# A helical minibinder against a DUF1842 domain

A phenylalanine on a loop, beside β-strands rich in small residues, marked this site on a bacterial DUF1842 domain-containing protein. All structures and binding effects here were computed, not measured.

Target sequence: MSNESLYLVKLQFKSSVVGGGSMEIQLAVDPVTGSLNGRANGSIQEGTQHSPHFTSSASGHMHATGFNGVTKVGAVTGQAVVSFPPPAIGSYQSPFTASFGVDNEYNGKGSFSVGDNTYQCEVSLID

Starting 64-residue binder: MSEELKEVIKALRRLKGKPALFVSGMLLEELVKENPDALEIYRRARKEWGNKPAVVDALEEILN

Each step made substitutions in the working design, the best binder up to that point, and was compared with it.

## 1. Glu4 to Asp, Leu5 to Tyr

In the binder's first helix, Glu4 touched target Ala64 and Thr65 and hydrogen-bonded to the Gly66 backbone, while Leu5 met target Phe67. The pair was predicted to weaken binding and was dropped. No reliable pose emerged, but aspartate may have been too short for that bond.

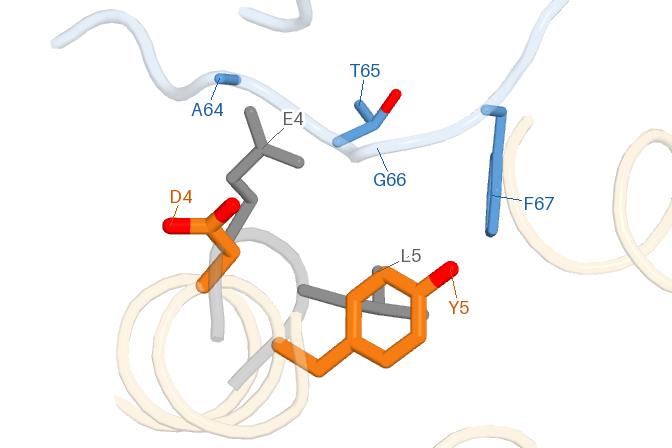
Glu4 to Asp and Leu5 to Tyr, with old side chains gray, new ones orange and target Ala64 to Phe67 blue. Here and below, any dashes link polar atoms that lie close in one sampled model; the text counts only contacts that most of the models share.

## 2. Leu5 to Ile, Ala11 to Val, Phe22 to Asp

Leu5 touched target Phe67, and Ala11 target His63. Phe22, in the second helix, covered target Ser99, Phe100 and Lys109 to Ser111. Predicted binding weakened, and the variant was set aside. Its placement was uncertain, though burying a charge in place of a ring would plausibly be costly.

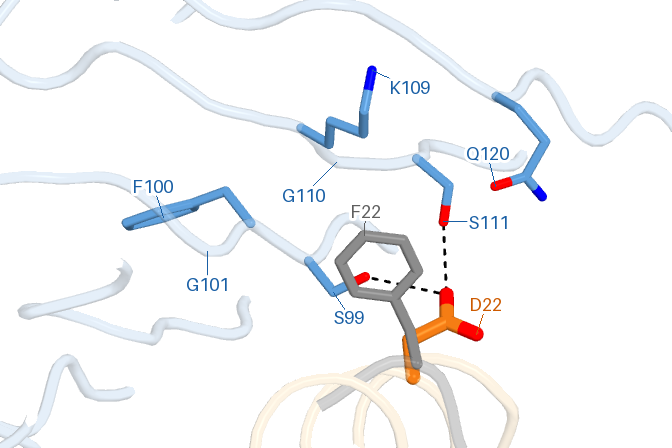
Phe22 to Asp beside target Ser99, Gly110 and Ser111.

## 3. Val8 to Leu, Pro19 to Trp, Glu30 to Gly

Val8 contacted target His63 and Val73, and Pro19 target Thr97. Glu30 lay along the target's Phe67 loop, bonding to the Val70 backbone. These substitutions were predicted to weaken binding greatly and were discarded. Without a dependable pose, crowding by tryptophan and helix loosening by glycine remained conjectures.

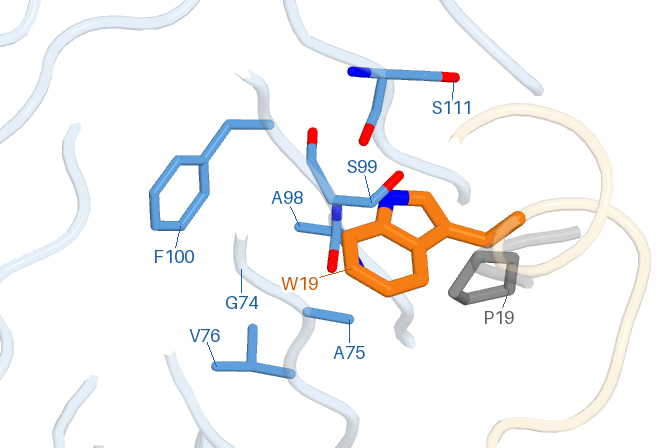
Pro19 to Trp, laid onto the earlier pose, near target Ala75, Val76 and Ser99.

## 4. Lys18 to Gly, Leu21 to Ala, Leu27 to Ile

In the second helix, Lys18 hydrogen-bonded to target Thr118, Leu21 had no lasting contact, and Leu27 touched target Thr65 and Phe67. Predicted binding was about the same, so the working design stayed. Ile27 kept both contacts, while Gly18 and Ala21 held none. Binder Glu4 and Glu30 also lost their bonds to the target backbone, suggesting that these were dispensable here.

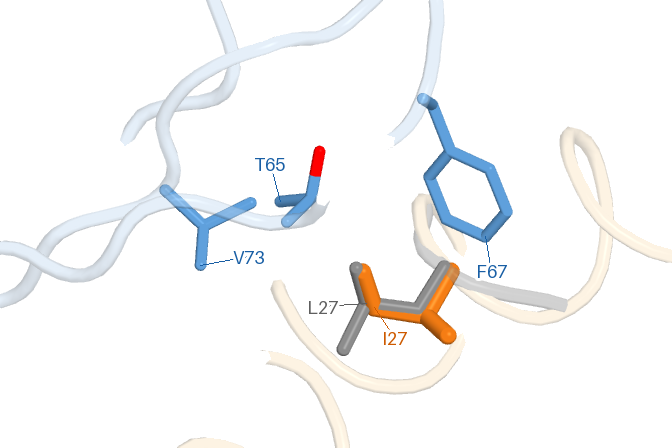
Leu27 to Ile with target Thr65, Phe67 and Val73.

## 5. Leu15 to Ala, Lys18 to Leu, Leu31 to Tyr

Leu15, in a binder loop, rested on target Ala75, Lys18 bonded to target Thr118, and Leu31 met target Phe67. The set was predicted to weaken binding and was not kept. The complex was not reliably modelled; lost packing at position 15 or added bulk at 31 may have contributed.

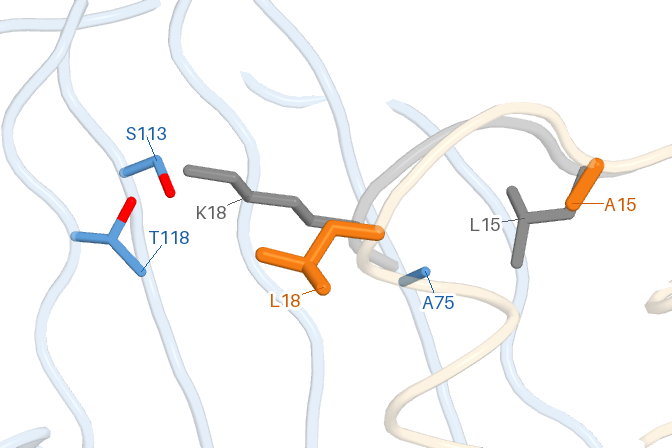
Lys18 to Leu and Leu15 to Ala with target Ala75, Ser113 and Thr118.

## 6. Glu4 to Leu, Glu30 to Trp

Both glutamates hydrogen-bonded to the target loop's backbone, at Gly66 and Val70 respectively. Replacing them sharply weakened predicted binding, and the variant was dropped without a trustworthy pose. Since step 4 tolerated losing both bonds, hydrophobic bulk seemed a likelier cause.

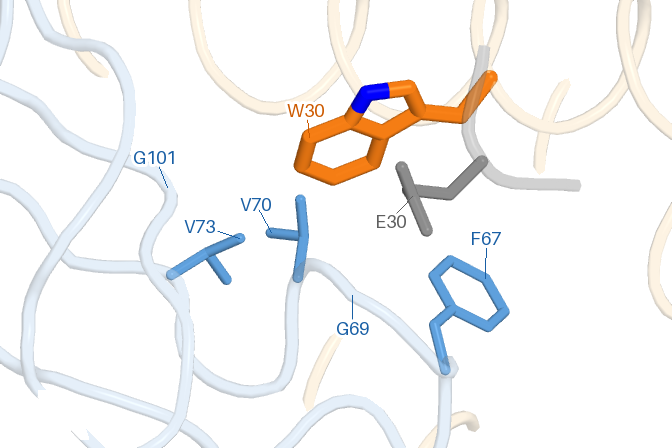
Glu30 to Trp beside target Phe67, Gly69 and Val70.

## 7. Leu5 to Ile, Phe22 to Ser, Val32 to Pro

Leu5 met target Phe67, Phe22 lay across the target strands, and Val32 made no stable contact. A large weakening of binding was predicted, leaving the working design unchanged. No clear pose resulted, but serine probably sacrificed the ring's packing, and proline could have disrupted the second helix.

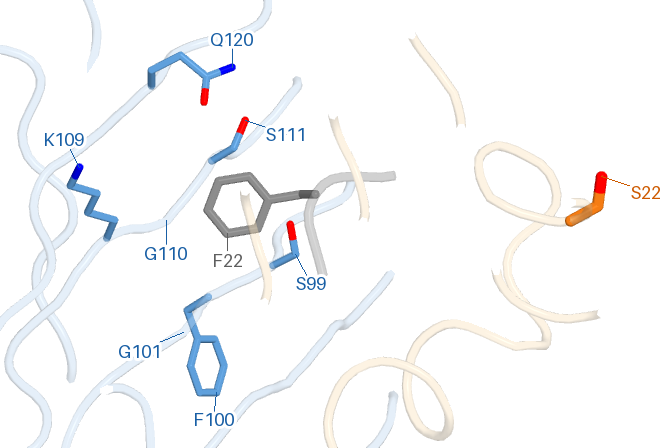
Phe22 to Ser, laid onto the earlier pose, near target Ser99, Gly110 and Ser111.

## 8. Leu15 to Met, Lys16 to His, Pro19 to Asn

Leu15 touched target Ala75, its neighbour Lys16 had no regular partner, and Pro19 touched target Thr97. Together the substitutions were predicted to strengthen binding, and they entered the working design.

Met15 retained target Ala75, and His16 reached target Thr77 and Thr97. Asn19 sat against target Ala75 and hydrogen-bonded to Ser99 and the backbones of Val76 and Ala98. Binder Lys18 switched its bond to the target Gly115 backbone. An amide both donates and accepts hydrogen bonds, which probably suited exposed strand backbone, although Asn19 was never tested alone.

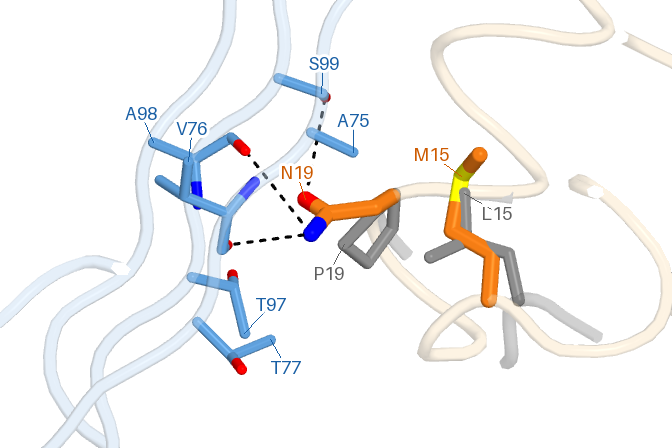
Pro19 to Asn and Leu15 to Met with target Ala75, Val76, Ala98 and Ser99.

## 9. Val23 to Tyr, Leu27 to Phe, Leu31 to Ile

Along the second helix, Val23 sat on target Val73 and both leucines touched target Phe67. Binding was predicted to weaken markedly, so none was retained. The geometry was unresolved, but two new rings may have overfilled this closely packed face.

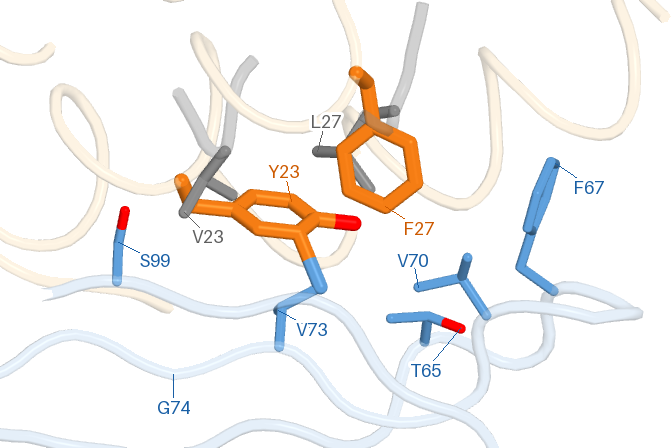
Val23 to Tyr and Leu27 to Phe near target Phe67 and Val73.

## 10. Val23 to Met, Leu27 to Lys, Leu31 to Ile

The same binder residues, facing target Val73 and Phe67, changed again. This combination also greatly weakened predicted binding and was discarded. No convincing pose was found. Burying lysine could have been costly, though Ile31, shared with step 9, was also a suspect.

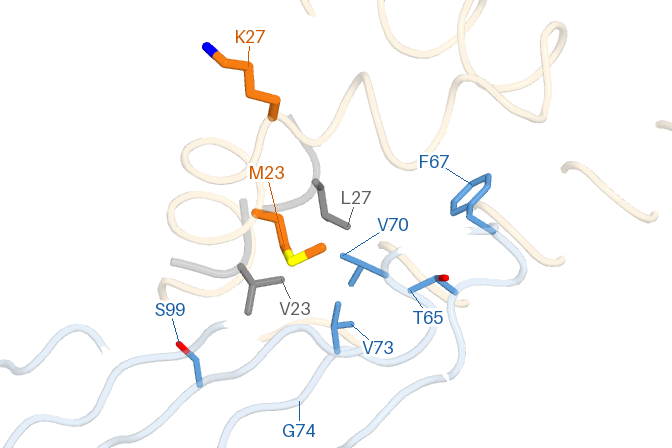
Val23 to Met and Leu27 to Lys near target Phe67, Val70 and Val73.

## 11. His16 to Val, Val23 to Ile, Met26 to Leu

His16 touched target Thr77 and Thr97, Val23 target Val73, and Met26 target Val70, Gly101 and Lys109. The trio was predicted to strengthen binding greatly and was carried forward.

Val16 kept only target Thr77, Ile23 added target Ser99, and Leu26 preserved methionine's partners. A few contacts lapsed, including binder Asn19's bond to target Ser99. Isoleucine's extra carbon may have filled a gap, and leucine has less flexibility to lose than methionine, but their contributions were not separated.

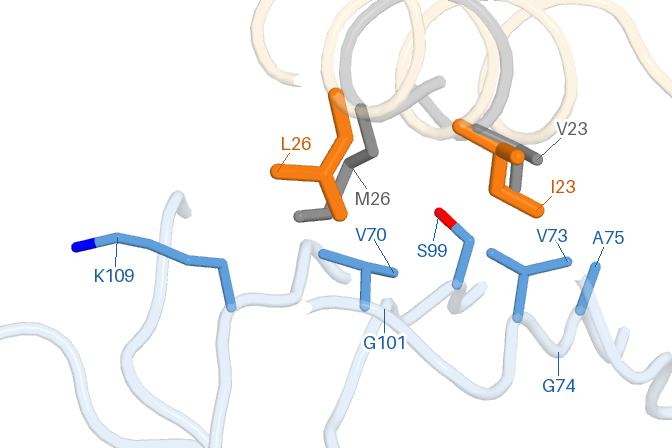
Met26 to Leu and Val23 to Ile with target Val70, Val73, Ser99 and Gly101.

## 12. Glu4 to Tyr, Leu5 to Gln

Glu4 still bonded to the target Gly66 backbone, and Leu5 touched target Thr65 and Phe67. Predicted binding weakened substantially, and the pair was rejected. Tyr4 lay against target Ala64 to Gly66 without the bond, and Gln5 kept only Phe67. Contacts also shifted at binder Val8, Val16 and Lys18, so tyrosine's bulk may have disturbed the wider fit.

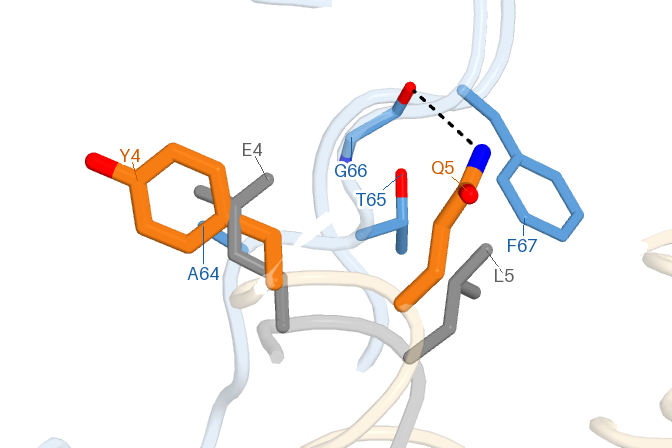
Glu4 to Tyr and Leu5 to Gln beside target Ala64 to Phe67.

## 13. Leu5 to Ala, Ile62 to Ala

Leu5 contacted target Thr65 and Phe67, whereas Ile62, in the binder's fourth helix, had no persistent target contact. The two alanines were predicted to strengthen binding and joined the working design. Ala5 only grazed target Thr65, binder Val8 moved from target Val73 to Thr65, and binder Leu27 gained target Val70 and Val73. A smaller residue 5 perhaps let the helices settle, though Ala62 could have acted indirectly.

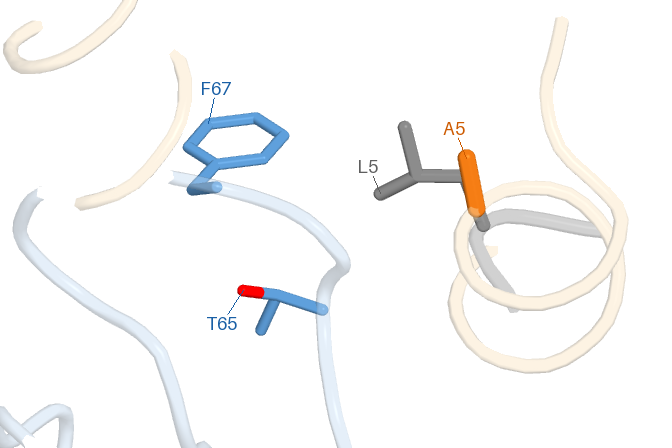
Leu5 to Ala with target Thr65 and Phe67.

## 14. Ala5 to Ser, Val16 to Asn, Leu31 to Ala

Ala5 brushed target Thr65, Val16 met target Thr77, and Leu31 target Phe67. Predicted binding hardly changed, and the substitutions were not adopted. All three new residues made only glancing contact. Gains elsewhere, such as binder Phe22 reaching target Gln120, may have offset the losses.

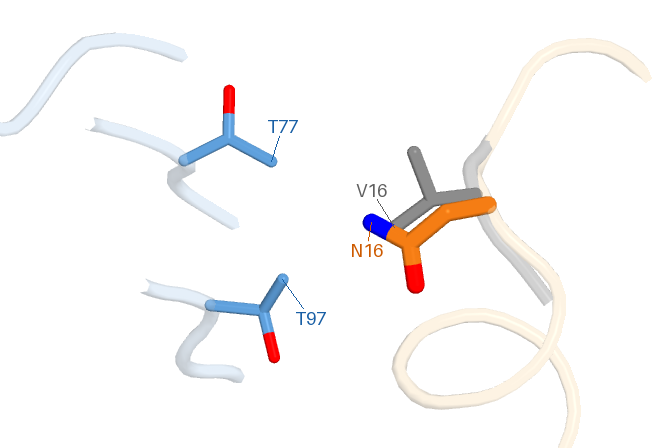
Val16 to Asn near target Thr77 and Thr97.

## 15. Glu4 to Gln, Lys18 to Thr

Glu4 bonded to the target backbone at Gly66, and Lys18 did so at Gly115 while touching Ser113. With binding predicted to hold level, the working design stood. Gln4 kept its bond, and Thr18 bonded to target Thr97 instead, suggesting that neither charge was essential.

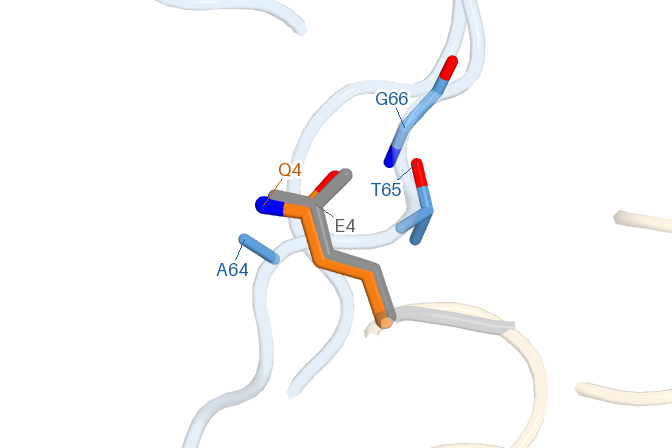
Glu4 to Gln with target Ala64, Thr65 and Gly66.

## 16. Phe22 to Ile, Ile23 to Phe, Glu30 to Asp

Phe22 covered the strands around target Gly110, Ile23 touched target Val73 and Ser99, and Glu30 target Phe67 and Val70. The changes were predicted to weaken binding severely and were dropped. No pose was credible, but moving the ring may have left a hollow at position 22 and a clash at 23.

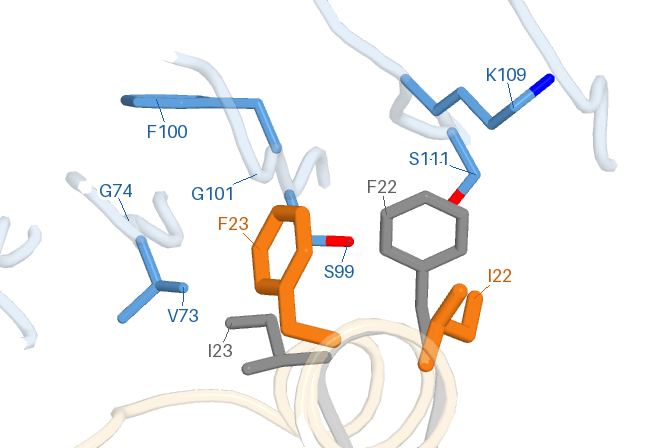
Ile23 to Phe and Phe22 to Ile near target Val73, Ser99 and Ser111.

## The final design and the target's preferences

The best design came from step 13 and was predicted to bind far more strongly than the start. It carried Ala5, Met15, Val16, Asn19, Ile23, Leu26 and Ala62.

Final sequence: MSEEAKEVIKALRRMVGKNALFISGLLLEELVKENPDALEIYRRARKEWGNKPAVVDALEEALN

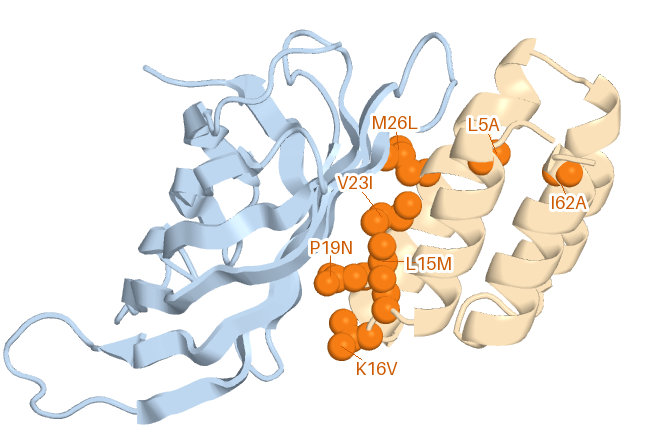
The final complex, with the target pale blue, the binder pale orange and side chains differing from the start as orange spheres.

The predictions favored an interface carried by the binder's second helix. Phe22 lay over target Ser99 and Gly110, and Asn19 bonded to the backbones of target Val76 and Ala98. Medium-sized aliphatic residues at 23, 26 and 27 covered target Phe67, Val70 and Val73, with binder Glu30 alongside. In the first helix, they favored glutamate or glutamine at 4 and a small residue at 5. Binder positions 16 and 18 tolerated variety.

Because substitutions came in groups, the warnings were tentative. The predictions argued against removing the binder's ring at 22, adding aromatics at 4, 19, 23, 27 or 30, placing a charge at 27, and putting glycine or proline late in the second helix.